The starting design was a 91-residue helical minibinder directed at the Lsr2 protein from Streptosporangiales. None of the binders described here was made or assayed, and all structures and outcomes were computed.

Target sequence, possibly a single domain: MANQPLYTLIDGEPVLSHEAVALLIDMPPETVRAEWQRQAAQGEPGMTLPDSWVKRGKRIRKEVAAALGHEPGMKEAVDHLAAKARAS

Starting binder: SAFEKLTKKVFSILRIYKDKIMAERESPDFSYEEAIEILKEAKKEVKKAIDDFVAKHPDLADDAFLLDATAYRLILNLYRAVAAENERRNQ

Folding the sequences together gives this model.
Amino acid sequence: MANQPLYTLIDGEPVLSHEAVALLIDMPPETVRAEWQRQAAQGEPGMTLPDSWVKRGKRIRKEVAAALGHEPGMKEAVDHLAAKARAS
Amino acid sequence: SAFEKLTKKVFSILRIYKDKIMAERESPDFSYEEAIEILKEAKKEVKKAIDDFVAKHPDLADDAFLLDATAYRLILNLYRAVAAENERRNQ
């Protein structure tokens, strides 16, 4: 479905779509999907974090923390970034 | 490195729970509620591994946060597979 949610809550905690992960690293969702499909072809999907993803994720987490005034939880970070993207 | 060991541990946990989910999906006694409990156990095990790592390596907390996010994406795939199987059996 084109309008699948960014995450689903299991026991009150989010499990994330590739779109939500893309927000957390400020990348196009298709880039994230393509990388995970490439890794899946090797039998071990989603377990290697490219260095560039780690660097971008650190920057994004700092930006969210500054905006919120505290270190964000995962759901909180995704909610903030999704709201920011809609306001742009 | 310590982070590479964490990554392998998280993958090992997820593979165990993926196998449990696939077995439940193929079972004639498939139970959506049991499958959801398996996924909750998977989340708990991953969270424990990451929290233990961050306690020992607080300078790598941001790296662990991203690994956690990636692991949750894999759990979402399993959740969707369980949900699709449940819907198929209830048609």
């Amino acid at each position: 479905m084109a309008n699948q949610p960014l995450y689903t809550l299991i026991d009150g905690e989010p499990v994330l779509s590739h779109e939500a992960v893309a927000l957390l690293i400020d990348m196009p969702p298709e880039t994230v999907r393509a990388e995970w499909q490439r890794q899946a072809a090797q039998g071990e999907p989603g377990m290697t974090l490219p260095d560039s993803w780690v660097k971008r994720g650190k920057r994004i987490r700092k930006e969210v923390a500054a905006a919120l005034g505290h270190e964000p939880g995962m759901k909180e970070a995704v909610d903030h970034l999704a709201a920011k993207a809609r306001a742009s | 490195s310590a982070f590479e060991k964490l990554t392998k541990k998280v993958f090992s946990i997820l593979r165990i729970y993926k196998d449990k989910i696939m077995a439940e999906r193929e079972s004639p006694d498939f139970s959506y509620e049991e499958a959801i409990e398996i996924l909750k156990e998977a989340k708990k095990e991953v969270k424990k591994a990451i929290d233990d790592f961050v306690a020992k390596h607080p300078d790598l907390a941001d790296d662990a946060f991203l690994l956690d996010a990636t692991a949750y994406r894999l759990i979402l795939n399993l959740y969707r597979a369980v949900a699709a199987e449940n819907e198929r059996r209830n048609q």

Helix 3 of the binder formed most of the modelled interface. Its first turns lay against target Leu49, Val54, Lys58, Arg61 and Met74, and its later turns crossed the target strands bearing Thr8, Ile10, Val15 and Leu16. Helix 2 met the same strands, while helix 1 reached the target loop around Met47. Each mutant was built from and compared with the parent, meaning the best design at that point.

## Mutant L66S

Binder Leu66, in helix 3, sat among target Ile25, Leu49, Trp53 and Val54. Predicted affinity fell with L66S. The mutant could not be placed reliably on the target, but a small, polar serine probably left this hydrophobic patch unfilled.

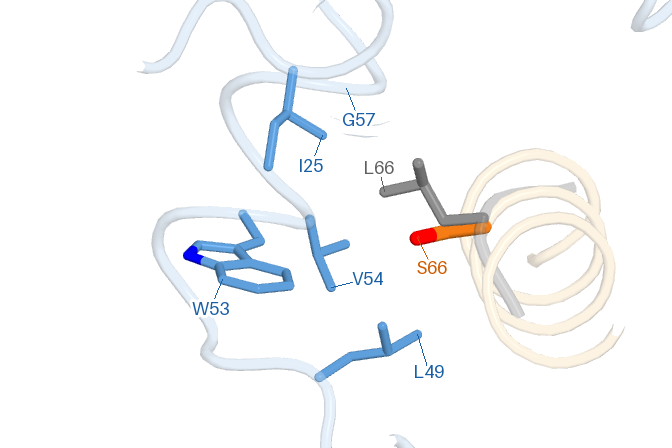
L66S laid onto the parent's pose, with the old side chain in gray, the new one in orange, and target Ile25, Leu49, Trp53 and Val54 in blue. Throughout, dashed lines are the polar contacts of just the one model drawn; some don't hold up in repeat predictions, and the text doesn't count them.

## Mutant A69I

A69I enlarged a helix 3 alanine that touched target Met74. The mutant was predicted to bind worse. Its binding mode was uncertain, so crowding by the branched side chain was only a plausible explanation.

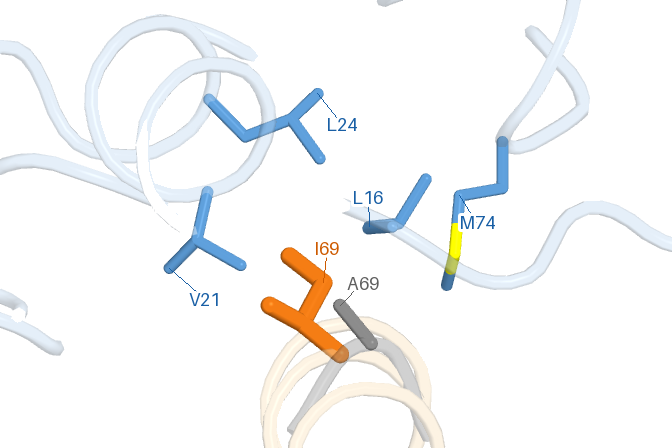
A69I with target Leu16, Val21, Leu24 and Met74.

## Mutant Y72L

Y72L replaced a helix 3 tyrosine that lay against target Val15 and Met74. Predicted affinity rose sharply, and this mutant became the parent. The leucine kept both contacts and added target Leu16, with which it also formed a backbone-to-backbone hydrogen bond. The smaller aliphatic side chain probably let the helix settle close enough to the target strand for the main chains to meet.

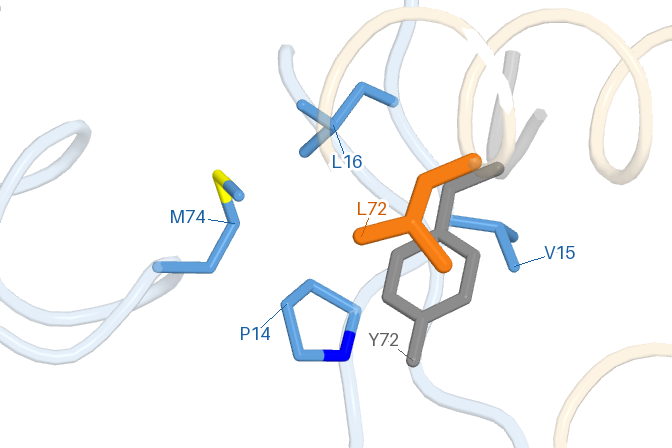
Y72L with target Pro14, Val15, Leu16 and Met74.

## Mutant A69L

A69L put leucine in place of the binder alanine facing target Met74. The substitution was expected to hurt binding. Leucine reached target Val21 and Leu24 as well, but binder Phe11 lost target Thr48 and Leu49. The added bulk may have shifted the binder enough to outweigh the local gain.

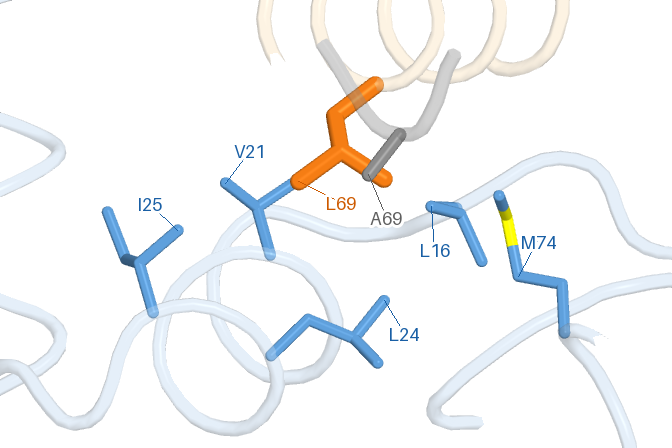
A69L with target Val21, Leu24 and Met74.

## Mutant L67V

Binder Leu67, in helix 3, rested on target Leu49, and L67V shortened it. The change was predicted to be tolerated but offered no clear gain, so the parent was kept. Valine only grazed target Leu49, suggesting that this contact contributed little.

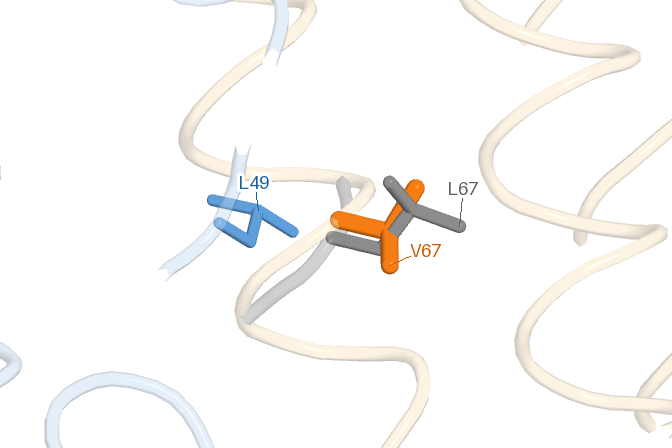
L67V beside target Leu49.

## Mutant F65D

F65D introduced aspartate where a helix 3 phenylalanine covered target Arg61, Gly73, Met74 and Ala77. Predicted affinity fell steeply. No dependable model of the complex emerged. A short carboxylate presumably could not replace the broad nonpolar face of the ring, even with an arginine nearby.

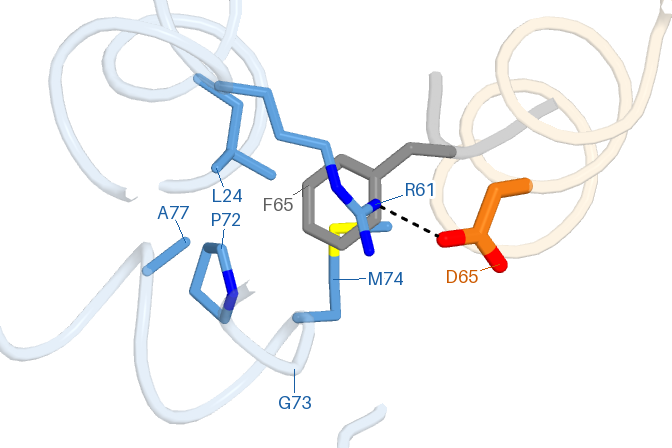
F65D with target Arg61, Gly73, Met74 and Ala77.

## Mutant L72H

L72H placed histidine at the binder position contacting target Val15, Leu16 and Met74. This mutant was predicted to bind much worse. Histidine kept those neighbors and hydrogen-bonded to the backbone of target Pro14, but the main-chain bond to target Leu16 disappeared. As with tyrosine, a rigid ring with polar character seemed to fit this site less well than leucine.

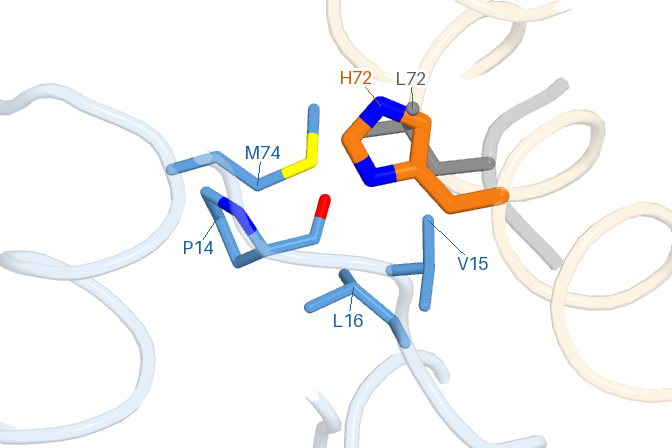
L72H with target Pro14, Val15, Leu16 and Met74.

## Mutant K43F

Binder Lys43, in helix 2, lay across target Ile10 and Val15. K43F was predicted to be damaging. The phenylalanine left both for target Glu13, and the salt bridge between binder Lys40 and target Asp11 was lost. The ring was probably too wide for the space that the flexible lysine had occupied.

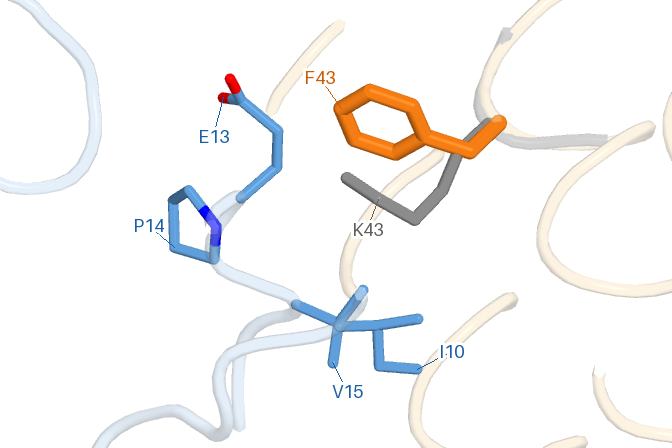
K43F with target Ile10, Glu13 and Val15.

## Mutant F11R

F11R replaced the helix 1 phenylalanine touching target Met47, Thr48 and Leu49. Predicted affinity dropped. Arginine hydrogen-bonded to target Thr48 and to the backbone of target Glu44, Pro45 and Gly46, while binder Arg15 lost its salt bridge to that glutamate. The new bonds, which compete with water, may not have repaid the loss of the salt bridge and the aromatic packing.

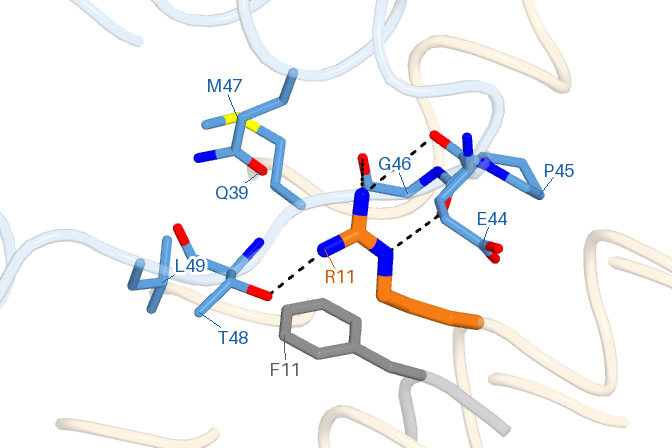
F11R with the target loop from Glu44 to Leu49.

## Mutant R73G

R73G removed a helix 3 side chain that reached target His18, Val21 and Trp36. Binding was expected to suffer. Glycine made only glancing contact with target Leu16, Val21 and Trp36. Lost packing and the low helix propensity of glycine could both have contributed.

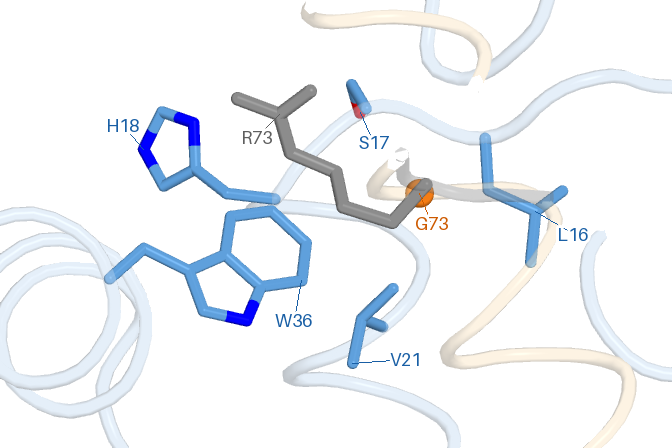
R73G with target Leu16, His18, Val21 and Trp36.

## Mutant L67F

L67F exchanged the binder leucine resting on target Leu49 for an aromatic residue. The mutant was predicted to bind less well. The ring contacted target Met47 instead, and binder Phe11 lost target Thr48 and Leu49. Since valine had been tolerated, excess bulk beside the loop was the likelier cause.

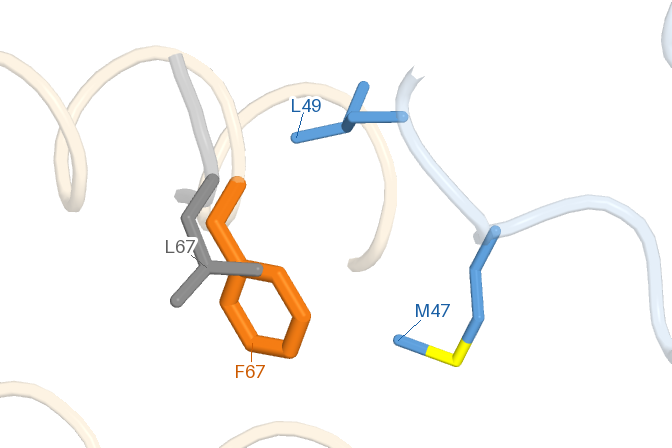
L67F with target Met47 and Leu49.

## Mutant A69T

A69T added a hydroxyl and a methyl group to the binder alanine next to target Met74. The substitution was predicted to be severely damaging. Threonine also touched target Leu16, and binder Phe11 again lost target Thr48 and Leu49. All three larger residues had fared poorly here, suggesting a tight site, and placing a hydroxyl among nonpolar groups may have added to the cost.

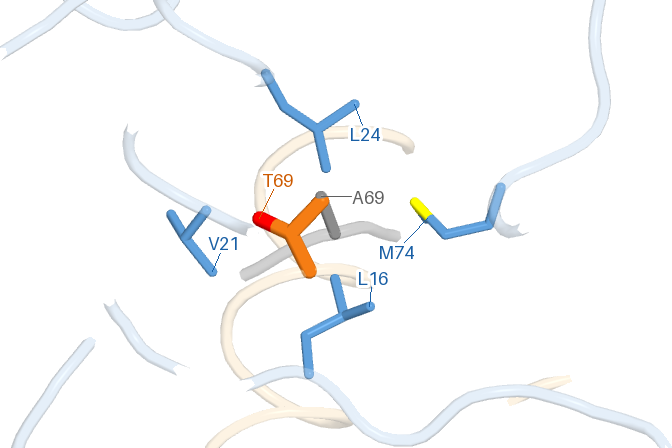
A69T with target Leu16, Val21, Leu24 and Met74.

## Mutant K43L

K43L replaced the helix 2 lysine lying over target Ile10 and Val15 with leucine. This substitution was expected to help binding, and it joined Y72L in the parent. Leucine retained both contacts, which phenylalanine had not. It probably matched the nonpolar strand surface while avoiding both the charge of lysine and the width of a ring.

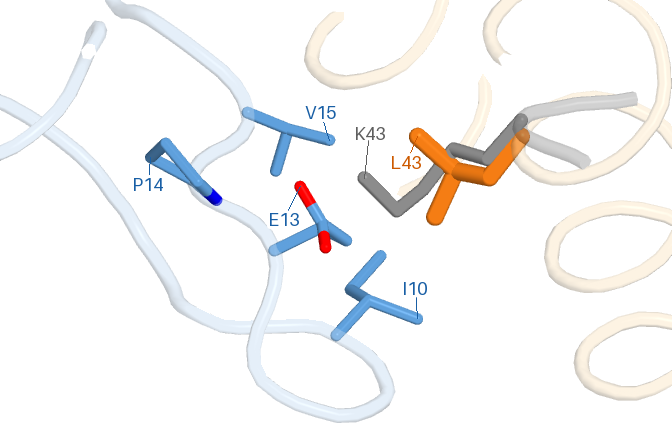
K43L with target Ile10, Glu13 and Val15.

## Mutant L74A

Binder Leu74, in helix 3, touched target Trp36 and Met47 before L74A trimmed it. The mutant was predicted to bind better and became the parent. Alanine kept only the tryptophan contact, but binder Phe11 gained target Pro45 and Gly46, and binder Leu14 also reached that proline. Removing bulk may have let the target loop settle against helix 1.

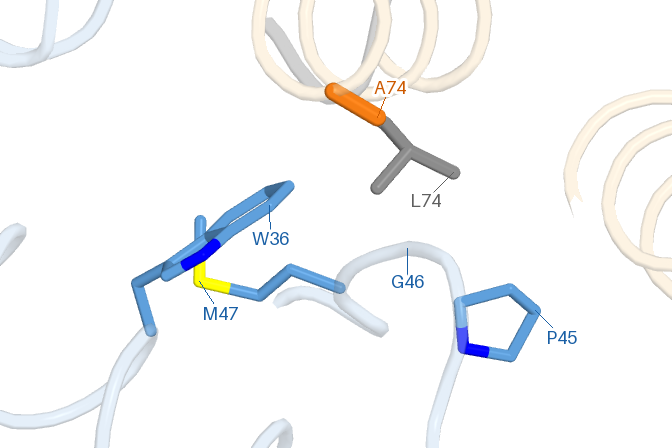
L74A with target Trp36, Pro45, Gly46 and Met47.

## Mutant R73N

In the new parent, binder Arg73 contacted target Ser17, His18, Val21 and Trp36 and hydrogen-bonded to the histidine. R73N left predicted affinity essentially unchanged and was not carried forward. Asparagine touched target Val21 and hydrogen-bonded to the backbone of target Leu16. That bond may have compensated for the lost reach in a way that glycine could not.

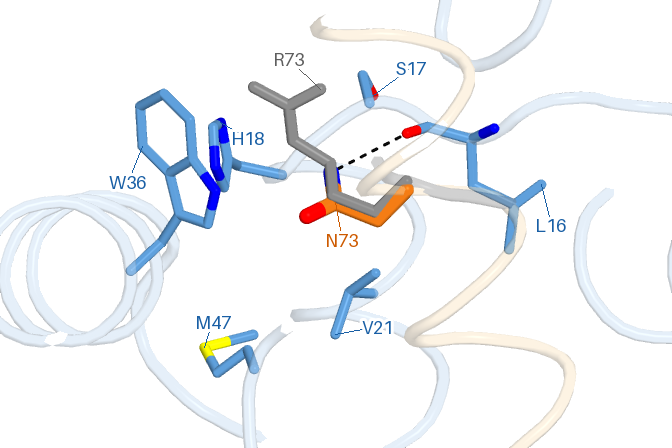
R73N with target Leu16, Ser17, His18, Val21 and Trp36.

## Mutant R15Q

R15Q neutralized a helix 1 arginine that now leaned on target Pro45. Predicted affinity declined. Glutamine made no lasting contact with the target, and binder Phe11, Leu14 and Thr70 each lost an interaction with the target loop. The long arginine may have helped hold that loop in place.

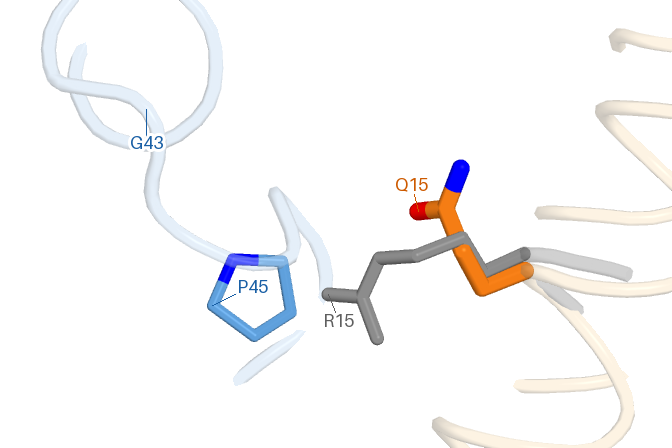
R15Q with target Gly43 and Pro45.

## Mutant D63W

D63W replaced an aspartate near the start of helix 3 that formed a salt bridge with target Lys58. The change was expected to hurt binding greatly. Tryptophan touched target Val54, but the salt bridge was gone, as were the hydrogen bonds from binder Leu72 and Arg73 to target Leu16 and His18, respectively. The lost charge, the added bulk or both may have displaced the helix.

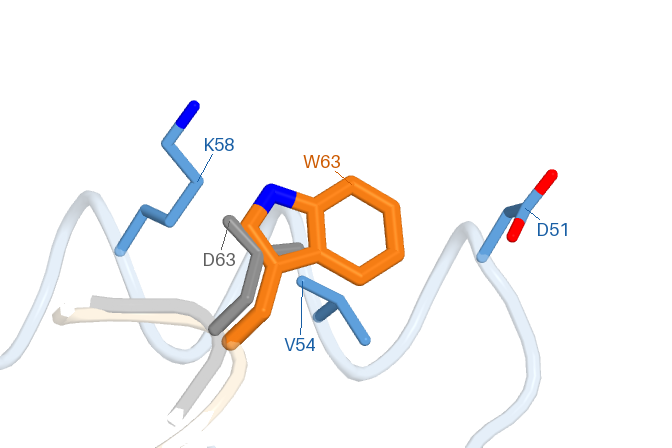
D63W with target Asp51, Val54 and Lys58.

## Mutant R15E

R15E reversed the charge of the binder arginine beside target Pro45. The mutant was predicted to bind worse. Glutamate found no stable partner on the target, and the same loop interactions vanished as with glutamine. This resemblance pointed to the loss of arginine, more than the negative charge, as the cause.

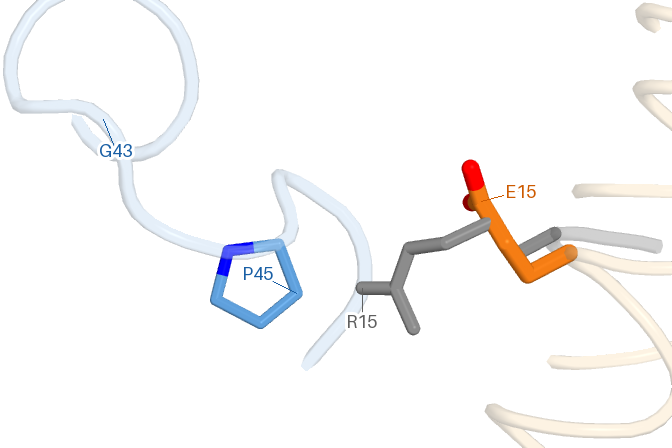
R15E with target Gly43 and Pro45.

## Mutant T70L

Binder Thr70, in helix 3, touched target Leu49 and hydrogen-bonded to the backbone of target Met47. T70L was predicted to be damaging, and the parent was retained. Leucine contacted both residues but could not supply the hydrogen bond, and binder Phe11, Leu14 and Arg15 all lost target Pro45. The threonine hydroxyl probably helped position the loop.

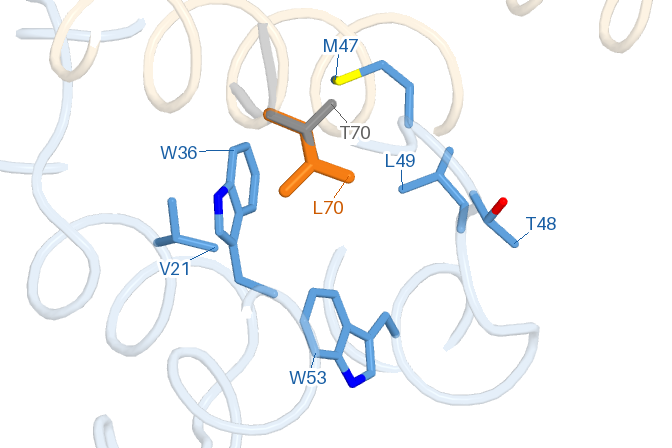
T70L with target Trp36, Met47, Leu49 and Trp53.

## Final design and target preferences

The best design carried K43L, Y72L and L74A. It was predicted to bind far better than the starting design, and its interface was modelled with confidence.

Final binder: SAFEKLTKKVFSILRIYKDKIMAERESPDFSYEEAIEILKEALKEVKKAIDDFVAKHPDLADDAFLLDATALRAILNLYRAVAAENERRNQ

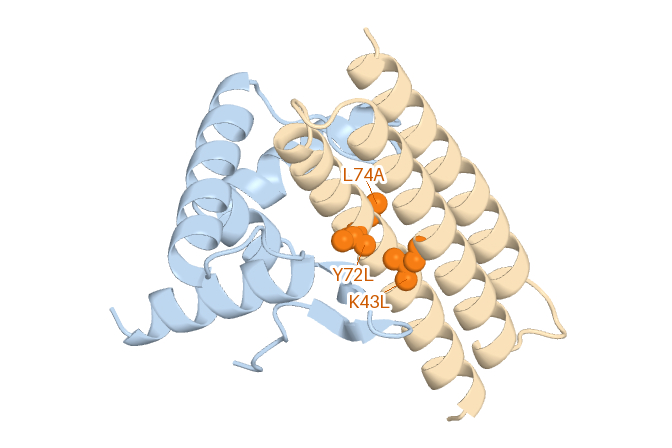
The whole final complex, with the target in pale blue, the binder in pale orange, and the side chains changed by K43L, Y72L and L74A as orange spheres.

The predictions favored a closely fitted nonpolar face on binder helix 3: Phe65 over target Gly73 and Met74, Leu66 against target Leu49 and Val54, and a small Ala69. Along the target strand bearing Val15, they favored leucine at binder positions 72 and 43, and disfavored the rings tried at either.

Around that core, the preferred binder residues were Asp63, paired with target Lys58, and Thr70, bonded to the backbone of target Met47. The target loop was best accommodated by an aromatic Phe11, a long Arg15 and a small Ala74 on the binder. Binder position 67 accepted leucine or valine, and position 73 accepted arginine or asparagine.

The predictions argued against added bulk at binder positions 63, 67 and 69, the polar replacements tried at 11, 65 and 66, glycine at 73, and loss of the hydroxyl at 70. New local contacts were a poor guide on their own, because several mutants gained them while losing interactions elsewhere.